Antibody Fv variants against a Microvirga helix-hairpin-helix protein

The starting design was an antibody Fv that sat against a largely helical patch of a helix-hairpin-helix domain-containing protein from Microvirga, touching it with all six CDR loops. All structures and outcomes here are computed predictions, untested by experiment.

Target sequence: MGLDDPFPIEKCSGRVRGAILAEFQGRCPTIREVASISDAQWLTVPNIGPTTLEELRSMTHPVPNGESRPNPTGMPDGELLSRLNRLQRELNIIVGEIRARFSAGISKKNQPR

Starting design: VH: QVQLQESGPGLVKPSETLSLTCTVSGFSVSSVYLHWVRQAPGKGLEWLGVITRRGRTAYNTPFTSRLTISVDTSKNQFSLKLSSVTAADTAVYYCARGEFRVLNHWGQGTLVTVSS VL: EIVLTQSPDFQSVTPKEKVTITCRASQSVGYALHWYQQKPDQSPKLLIKHASILESGIPSRFSGSGSGTDFTLTINSLEAEDAATYYCQQSDSGPPTFGQGTKLEIK

Co-folded model of the target and the binder:
């Protein structure tokens, strides 16, 4: 989880794992190192394309500043509902602002792809 | 041991082409990123360009029309050619290898003076 | 082009003191900020990569911190051999750029 932890290279396919190890001369990089390499630089690496790069980026995103995001499965019922209500209020505020700025044609975002 | 060594003429006339070779040992030129960096006397460091493991090049903007970086795998060397030089190109030239653009090994540098 | 501004330009220090050098980037570079040492008549030597990772073989008195636009190189208990010019370098976007350098001298 922390930036100084080893990158979870075992979660990558064998091809991607090999590509990462080659760039770091056989050592497993830290999450910080993988996150610090730009998109343009990663795309120069053999076997690293845009889809693979998106996957790498999903594994290197830090936890939001100062906020813990526990697994919902592990939350008590009351805490889970409180979190849902808070998220719903934030969503409603954003929707209201979008409607205030744009009259017709507001696009509704779908579920994650 | 990882080593990089620059070589080439120390004096180049204005308008001519500056040509340098970096000979490496302890690794293959095809296995790492290879960079050129220069430092004018008494000044800071200026990145010139890179050649990737697959032979792709990227050059610093002021040099895109004048700079060529190439690799000779059979000699385990890579080289720099900088055309149309002026006195402003007088500097110590370093070759370096990197993990991407982190320059973890440097040659000892070679001074090139551009003078009539 | 990302401009890196170091502070101070020059510092005269006593051995065993703690020394702090800063590097400010003109835009966020995330953690893609590296520190080099250059002794007189020598080539640069990598000290710290990716803001805080100590390069192999570098003494533990060197450390780095920061992210985004503000970065710090710290030398705890300065040694005489640390007299050098120190450069920061970003690798986040565009051509890699270096700070103007910070020269440390020993009193």
């Amino acid at each position: 989880m922390g930036l100084d932890d080893p990158f979870p290279i075992e979660k990558c396919s064998g091809r991607v794992r090999g590509a990462i190890l080659a760039e770091f001369q056989g050592r497993c990089p830290t999450i910080r190192e993988v996150a610090s390499i730009s998109d343009a630089q990663w795309l120069t690496v053999p076997n690293i394309g845009p889809t693979t790069l998106e996957e790498l980026r999903s594994m290197t995103h830090p936890v939001p500043n100062g906020e813990s995001r526990p697994n919902p499965t592990g939350m008590p019922d009351g805490e889970l509902l409180s979190r849902l209500n808070r998220l719903q209020r934030e969503l409603n505020i954003i929707v209201g602002e979008i409607r205030a700025r744009f009259s017709a044609g507001i696009s509704k975002k779908n579920q994650p792809r | 041991q990882v080593q990089l060594q620059e070589s080439g003429p120390g004096l180049v006339k204005p308008s001519e082409t500056l040509s340098l070779t970096c000979t490496v040992s302890g690794f293959s030129v095809s296995s790492v990123y290879l960079h050129w960096v220069r430092q004018a006397p008494g000044k800071g460091l200026e990145w010139l360009g890179v050649i990737t493991r697959r032979g792709r090049t990227a050059y610093n903007t002021p040099f895109t029309s004048r700079l060529t970086i190439s690799v000779d795998t059979s000699k385990n060397q890579f080289s720099l050619k900088l055309s149309s030089v002026t006195a402003a190109d007088t500097a110590v030239y370093y070759c370096a290898r990197g993990e991407f653009r982190v320059l973890n090994h440097w040659g000892q540098g070679t001074l090139v003076t551009v003078s009539s | 082009e990302i401009v890196l501004t170091q502070s101070p330009d020059f510092q005269s220090v006593t051995p065993k003191e703690k020394v702090t050098i800063t590097c400010r980037a003109s835009q966020s570079v995330g953690y893609a900020l590296h520190w080099y040492q250059q002794k007189p008549d020598q080539s640069p030597k990598l000290l710290i990569k990716h803001a805080s990772i100590l390069e192999s073989g570098i003494p533990s008195r060197f450390s780095g911190s920061g992210s985004g636009t503000d970065f710090t190189l710290t030398i705890n208990s300065l040694e005489a051999e640390d007299a050098a010019t120190y450069y920061c370098q970003q690798s986040d976007s565009g051509p890699p750029t270096f700070g103007q350098g910070t020269k440390l001298e020993i009193k």

Binder residues carry H: (heavy) or L: (light), and target residues have no prefix. Numbering is sequential along each chain, not by an antibody scheme.

H:Phe100 of CDR-H3 lay among Glu23, Phe24, Ile37, Gln41, Trp42 and Val45. Salt bridges joined H:Arg53 to Glu23, H:Glu99 to Arg27 and L:Lys49 to Glu33, while L:Tyr31, L:His50 and L:Ile53 gathered around Arg32. Each round was built on and compared with the reference, meaning the best design up to that point.

Round 1 put alanine in place of H:Arg54 and phenylalanine in place of H:Arg101, a pair predicted to be neutral. The pose shifted, but the new residues still rested on Pro46 and Gln41, respectively. The reference was unchanged.

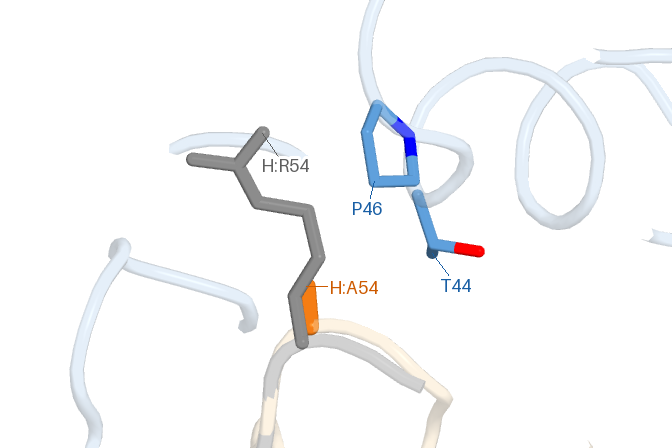
Alanine (orange) in place of H:Arg54 (gray) near target Thr44 and Pro46 (blue), with the old binder overlaid on the new pose. Throughout, dashed lines are the polar contacts of just the one model drawn; a bond that most other predictions lack is treated as absent in the text.

Round 2 combined proline in place of H:Arg101 with leucine in place of L:Tyr31, and predicted affinity was far lower. The arginine had touched Gln41, and the tyrosine Leu3 and Arg32. The variant could not be placed reliably. A distorted CDR-H3 or the loss of the CDR-L1 ring could be responsible.

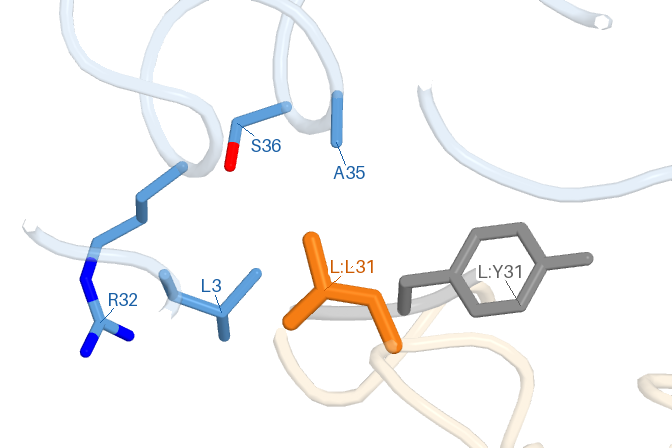
Leucine in place of L:Tyr31, near Leu3 and Arg32.

In round 3, phenylalanine in place of H:Arg101, alone, was predicted to be harmful. Both side chains lay against Gln41, so the contacts did not explain the decline.

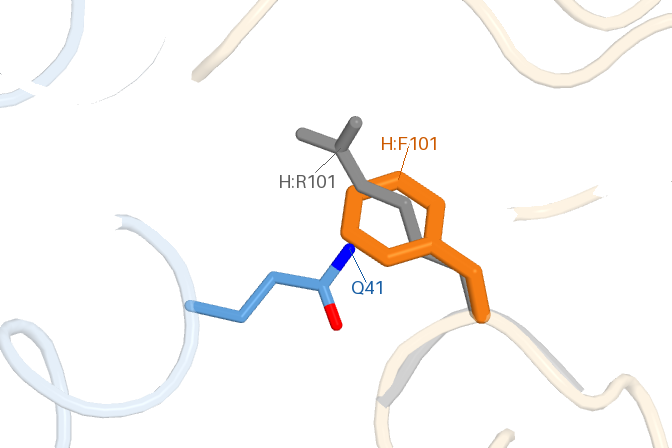
Phenylalanine in place of H:Arg101, beside Gln41.

Aspartate in place of L:Lys49, in round 4, was predicted to be strongly deleterious. This framework lysine had paired with Glu33 despite lying near Arg27, and no dependable pose remained after the mutation. Aspartate probably repelled Glu33 without gaining enough from Arg27.

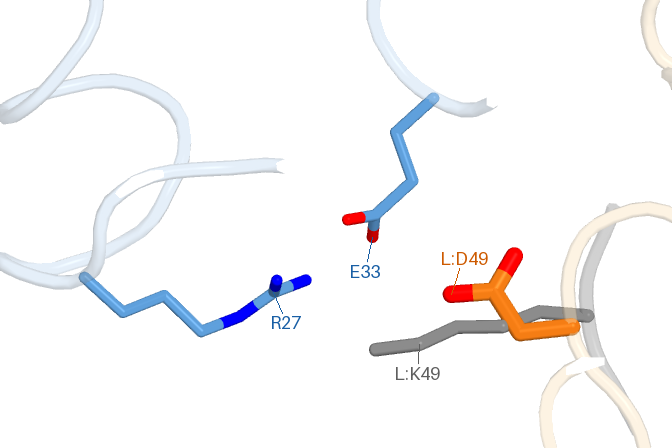
Aspartate in place of L:Lys49, overlaid on the earlier pose with Arg27 and Glu33.

Round 5, with arginine in place of L:Ser91, was expected to give a much weaker binder. The CDR-L3 serine had a backbone hydrogen bond with Gln41, whereas the variant found no convincing position. There may have been no room for so long a side chain.

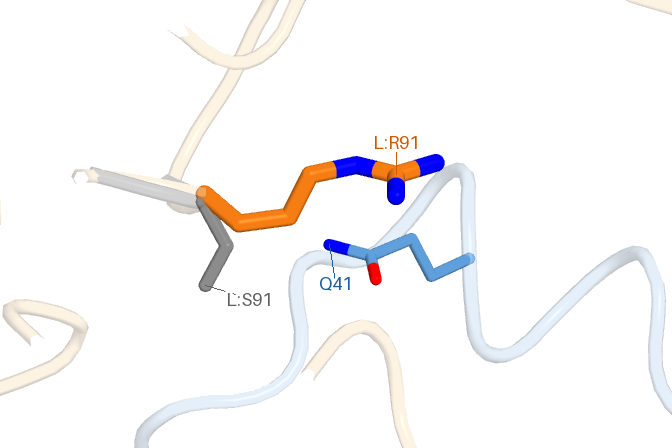
Arginine in place of L:Ser91, overlaid on the earlier pose with Gln41.

Round 6 put methionine in place of H:Phe100, and predicted affinity fell sharply. With the ring gone from its largely hydrophobic pocket, the complex became uncertain. Methionine is also nonpolar, so the ring's flat, rigid shape probably mattered.

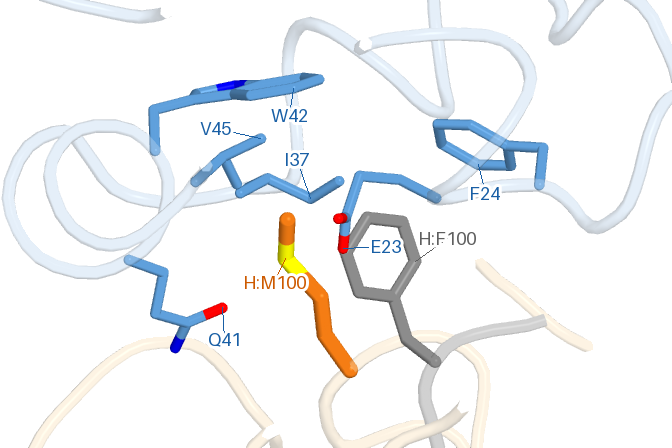
Methionine in place of H:Phe100, among Phe24, Ile37, Trp42 and Val45.

In round 7, asparagine in place of H:Tyr33 was predicted to be beneficial, and the variant became the reference. This CDR-H1 position traded a hydrogen bond to Thr44 for one to Glu23. The Fv shifted, taking L:His50 off Ser36 and engaging Gln25 through packing with H:Glu99 and hydrogen bonds with H:Asn104 and the H:Gly98 backbone. The benefit may have come partly from this new seating.

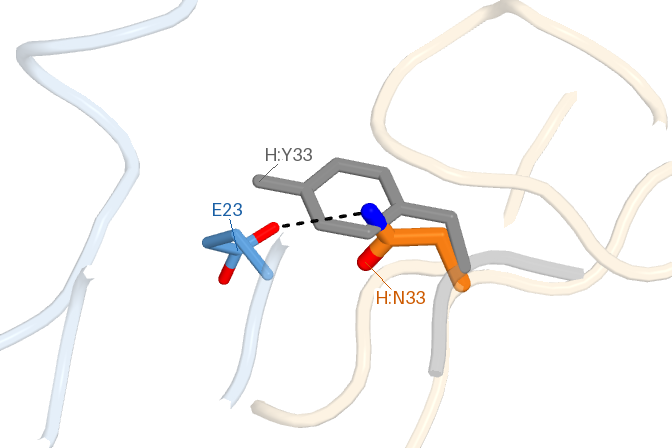
Asparagine in place of H:Tyr33, beside Glu23.

Leucine in place of H:Phe100, in round 8, was predicted to be very harmful. It kept Glu23, Ile37 and Val45 but lost Phe24, Gln41 and Trp42, and light-chain contacts moved from Leu3 and Arg32 toward Ser36 and Ser38. The smaller, branched side chain apparently could not reach the pocket's aromatic walls.

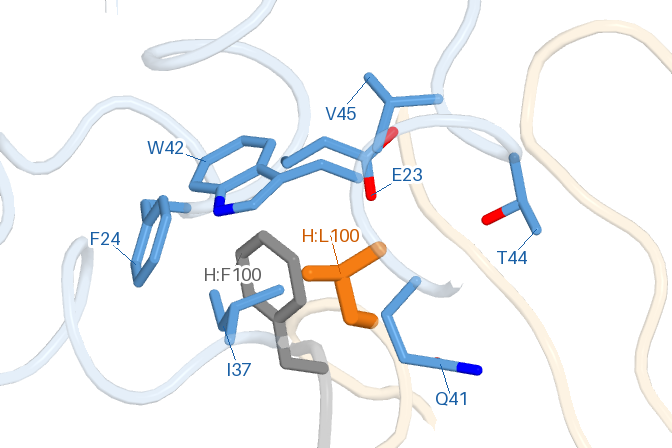
Leucine in place of H:Phe100, among Phe24, Ile37, Trp42 and Val45.

Round 9 brought threonine in place of H:Arg56 and glutamate in place of L:Asp92, leaving predicted affinity about the same. Threonine gave up faint contacts with Leu43 and Thr44, and glutamate grazed Ser36 and Ser38 instead of Ser38 and Gln41. Both positions seemed peripheral, and neither mutation was kept.

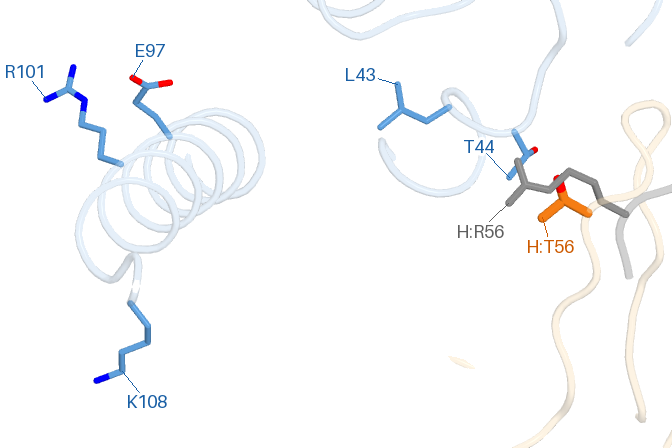
Threonine in place of H:Arg56, with Leu43 and Thr44.

In round 10, arginine in place of H:Tyr59 was predicted to be harmless, but was not adopted. The CDR-H2 tyrosine had only brushed Asn110, so there was probably little to lose. Arginine found no lasting partner, though L:His50 regained Ser36.

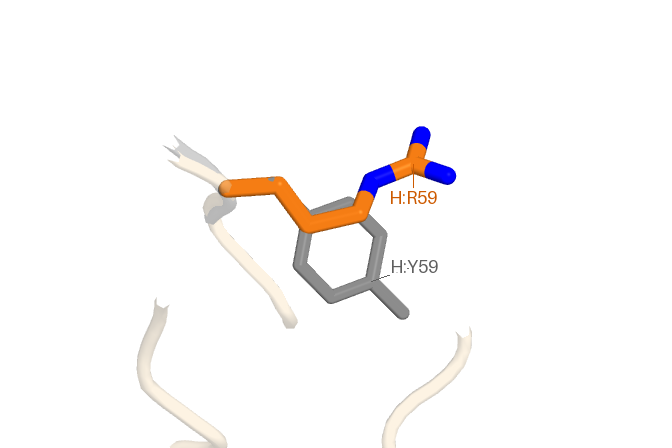
Arginine in place of H:Tyr59, with no target residue near enough to draw.

Round 11 put glycine in place of L:Ala32, and the variant was expected to be a weaker binder. A glancing contact with Ser36 disappeared, while L:His50 picked that residue up. Such small changes explained little, although glycine may have loosened CDR-L1.

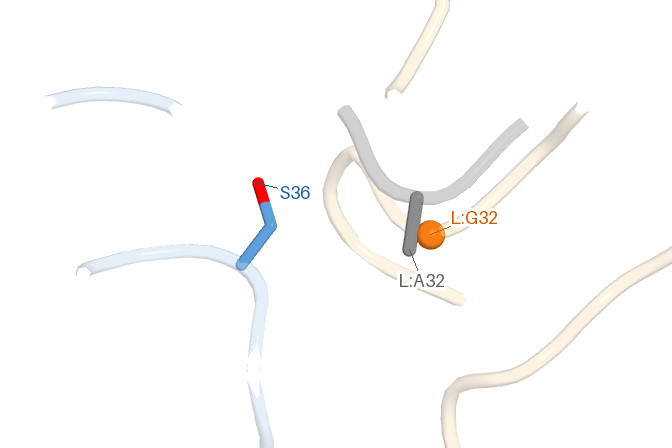
Glycine in place of L:Ala32, near Ser36.

Histidine in place of H:Arg56 and valine in place of L:Ile53 together lowered predicted affinity in round 12. Histidine only skimmed Thr44, and valine hardly reached Arg32, where isoleucine had covered both Arg32 and Glu33. The pose moved, and L:Ser52 gained a hydrogen bond to Arg32. Thinner CDR-L2 packing was a plausible cause, but the mutations were not tested separately.

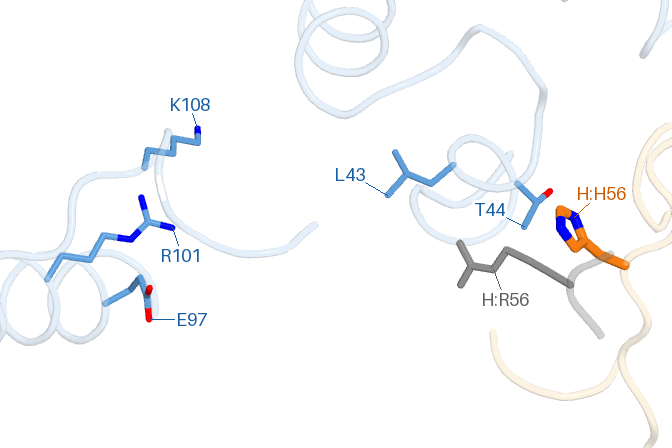
Histidine in place of H:Arg56, with Leu43 and Thr44.

In round 13, alanine in place of H:Glu99 was predicted to be severely deleterious. The glutamate had lain against Phe24 and Gln25 and paired with Arg27, and without it no trustworthy pose emerged. Those contacts seemingly outweighed any repulsion from nearby Glu33.

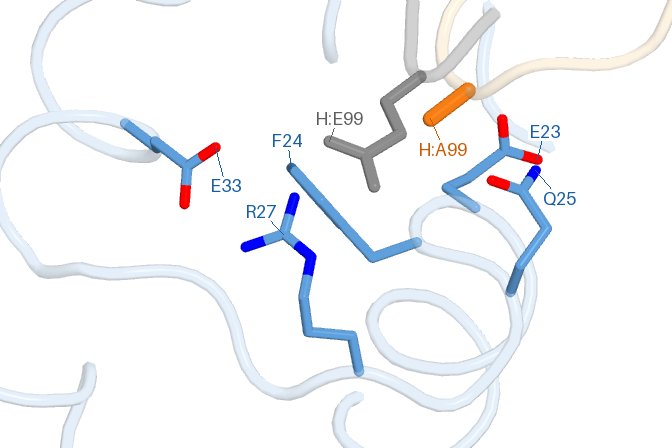
Alanine in place of H:Glu99, with Phe24, Gln25, Arg27 and Glu33.

Round 14 tried alanine in place of H:Arg54 alone, which was predicted to be helpful and was carried forward. The CDR-H2 contact with Pro46 survived as the pose adjusted. A methyl group may suffice against that nonpolar ring, though the contacts gave no clear reason for the gain.

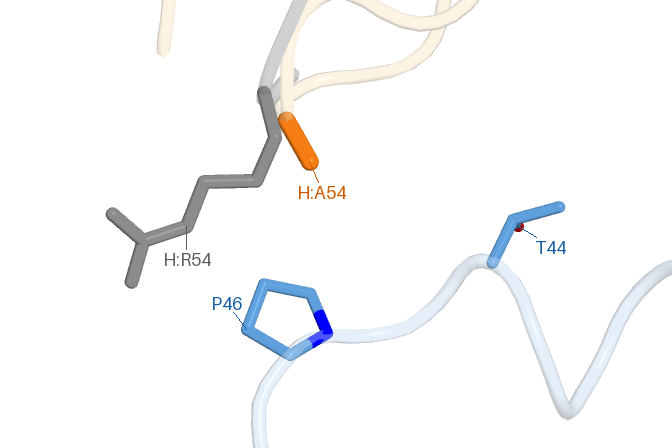
Alanine in place of H:Arg54, near Thr44 and Pro46.

Round 15 paired arginine in place of H:Asn33 with phenylalanine in place of H:Arg101. Predicted affinity was higher, and both entered the reference. Where asparagine had hydrogen-bonded to Glu23, the longer, positive arginine formed a salt bridge and added hydrogen bonds to Gln41 and Thr44. Phenylalanine simply kept the Gln41 contact. This suggested a role for the new polar network, but neither mutation was isolated in this background.

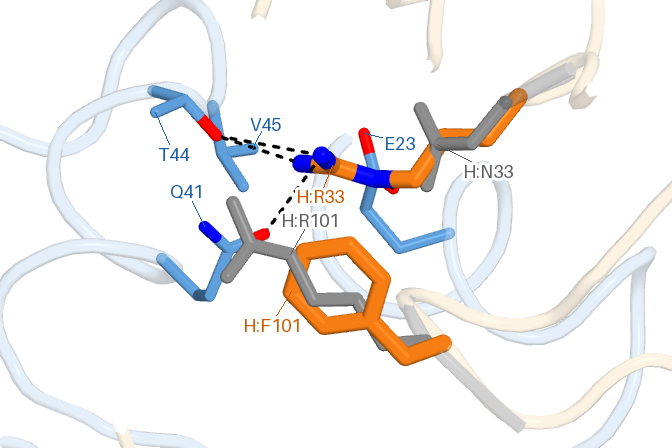
Arginine in place of H:Asn33 and phenylalanine in place of H:Arg101, with Glu23, Gln41 and Thr44.

Tryptophan in place of L:His50, in round 16, was predicted to be neutral. The larger ring retained Arg32 and Glu33 and added Ser36 and Ile37. The wider coverage brought no evident advantage, and histidine stayed.

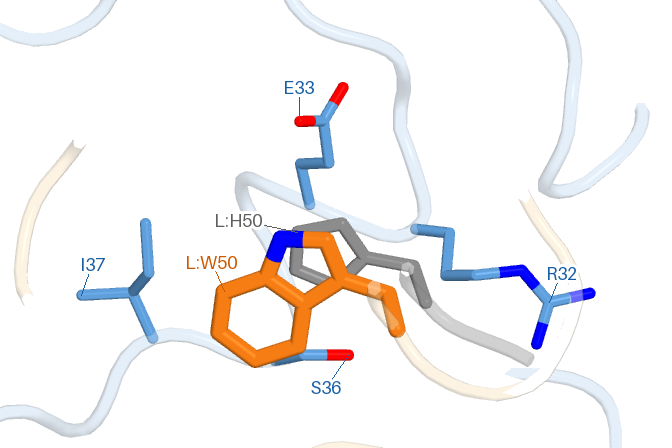
Tryptophan in place of L:His50, with Arg32, Glu33, Ser36 and Ile37.

With tyrosine in place of H:Phe100 and glycine in place of L:Ile53, the round 17 variant was expected to be a far weaker binder. Tyrosine lost Trp42, and glycine let go of Arg32 and Glu33. In the altered pose, H:Val32 met Gln25 and H:Arg53 stopped packing against Glu23. A hydroxyl in a hydrophobic pocket, the missing isoleucine or both could account for the loss.

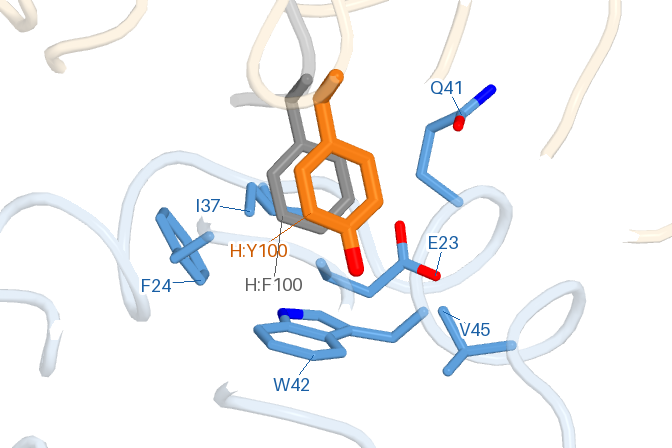
Tyrosine in place of H:Phe100, among Phe24, Ile37, Trp42 and Val45.

Round 18 put serine in place of H:Phe101 with little change in predicted affinity, so the reference stood. Serine scarcely reached Gln41, suggesting that the ring's packing there contributed little.

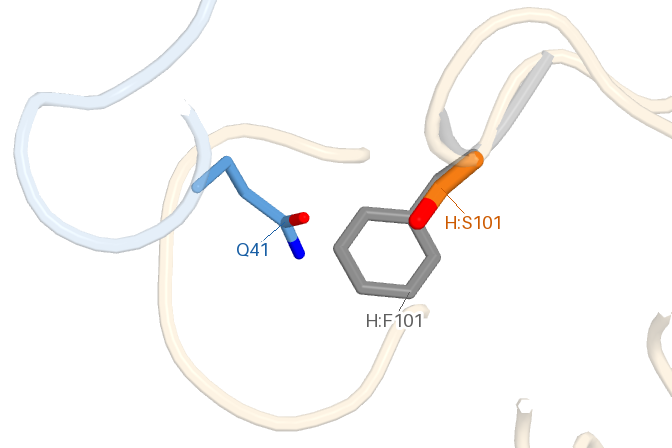
Serine in place of H:Phe101, beside Gln41.

The best design was that of round 15, which differed from the start by H:Arg33, H:Ala54 and H:Phe101. Its interface was modelled with confidence, and it was expected to be a much stronger binder than the starting design.

Final design: VH: QVQLQESGPGLVKPSETLSLTCTVSGFSVSSVRLHWVRQAPGKGLEWLGVITRAGRTAYNTPFTSRLTISVDTSKNQFSLKLSSVTAADTAVYYCARGEFFVLNHWGQGTLVTVSS VL: EIVLTQSPDFQSVTPKEKVTITCRASQSVGYALHWYQQKPDQSPKLLIKHASILESGIPSRFSGSGSGTDFTLTINSLEAEDAATYYCQQSDSGPPTFGQGTKLEIK

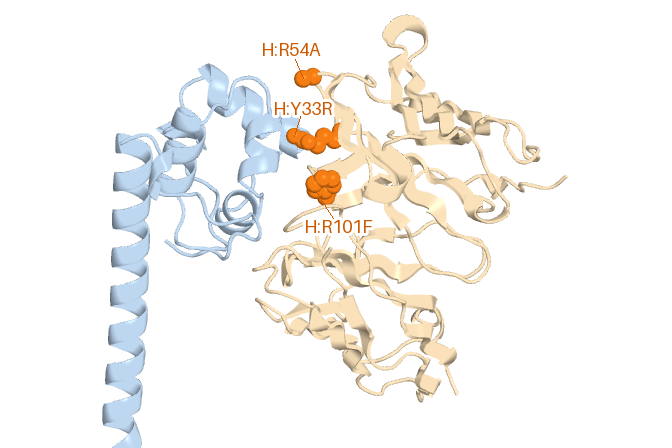
The final complex, with the target pale blue, the binder pale orange and side chains that differ from the start as orange spheres.

Overall, the predictions favored phenylalanine at H:100, filling the pocket of Phe24, Ile37, Trp42 and Val45, and glutamate at H:99, pairing with Arg27. Around that core, the preferred design offered arginines at H:33 and H:53 to Glu23, CDR-H3 hydrogen bonds to Gln25, a small residue at H:54 to Pro46, and L:Tyr31, an aromatic ring at L:50 and L:Ile53 to the surface around Arg32. H:59 and, in the final background, H:101 tolerated the changes tried. The predictions argued against aliphatic replacements at H:100, removing the acid at H:99, an acid at L:49, a bulky cation at L:91 and glycine at L:32. Proline at H:101, leucine at L:31, tyrosine at H:100 and smaller residues at L:53 also warranted caution, though each was seen only alongside another mutation.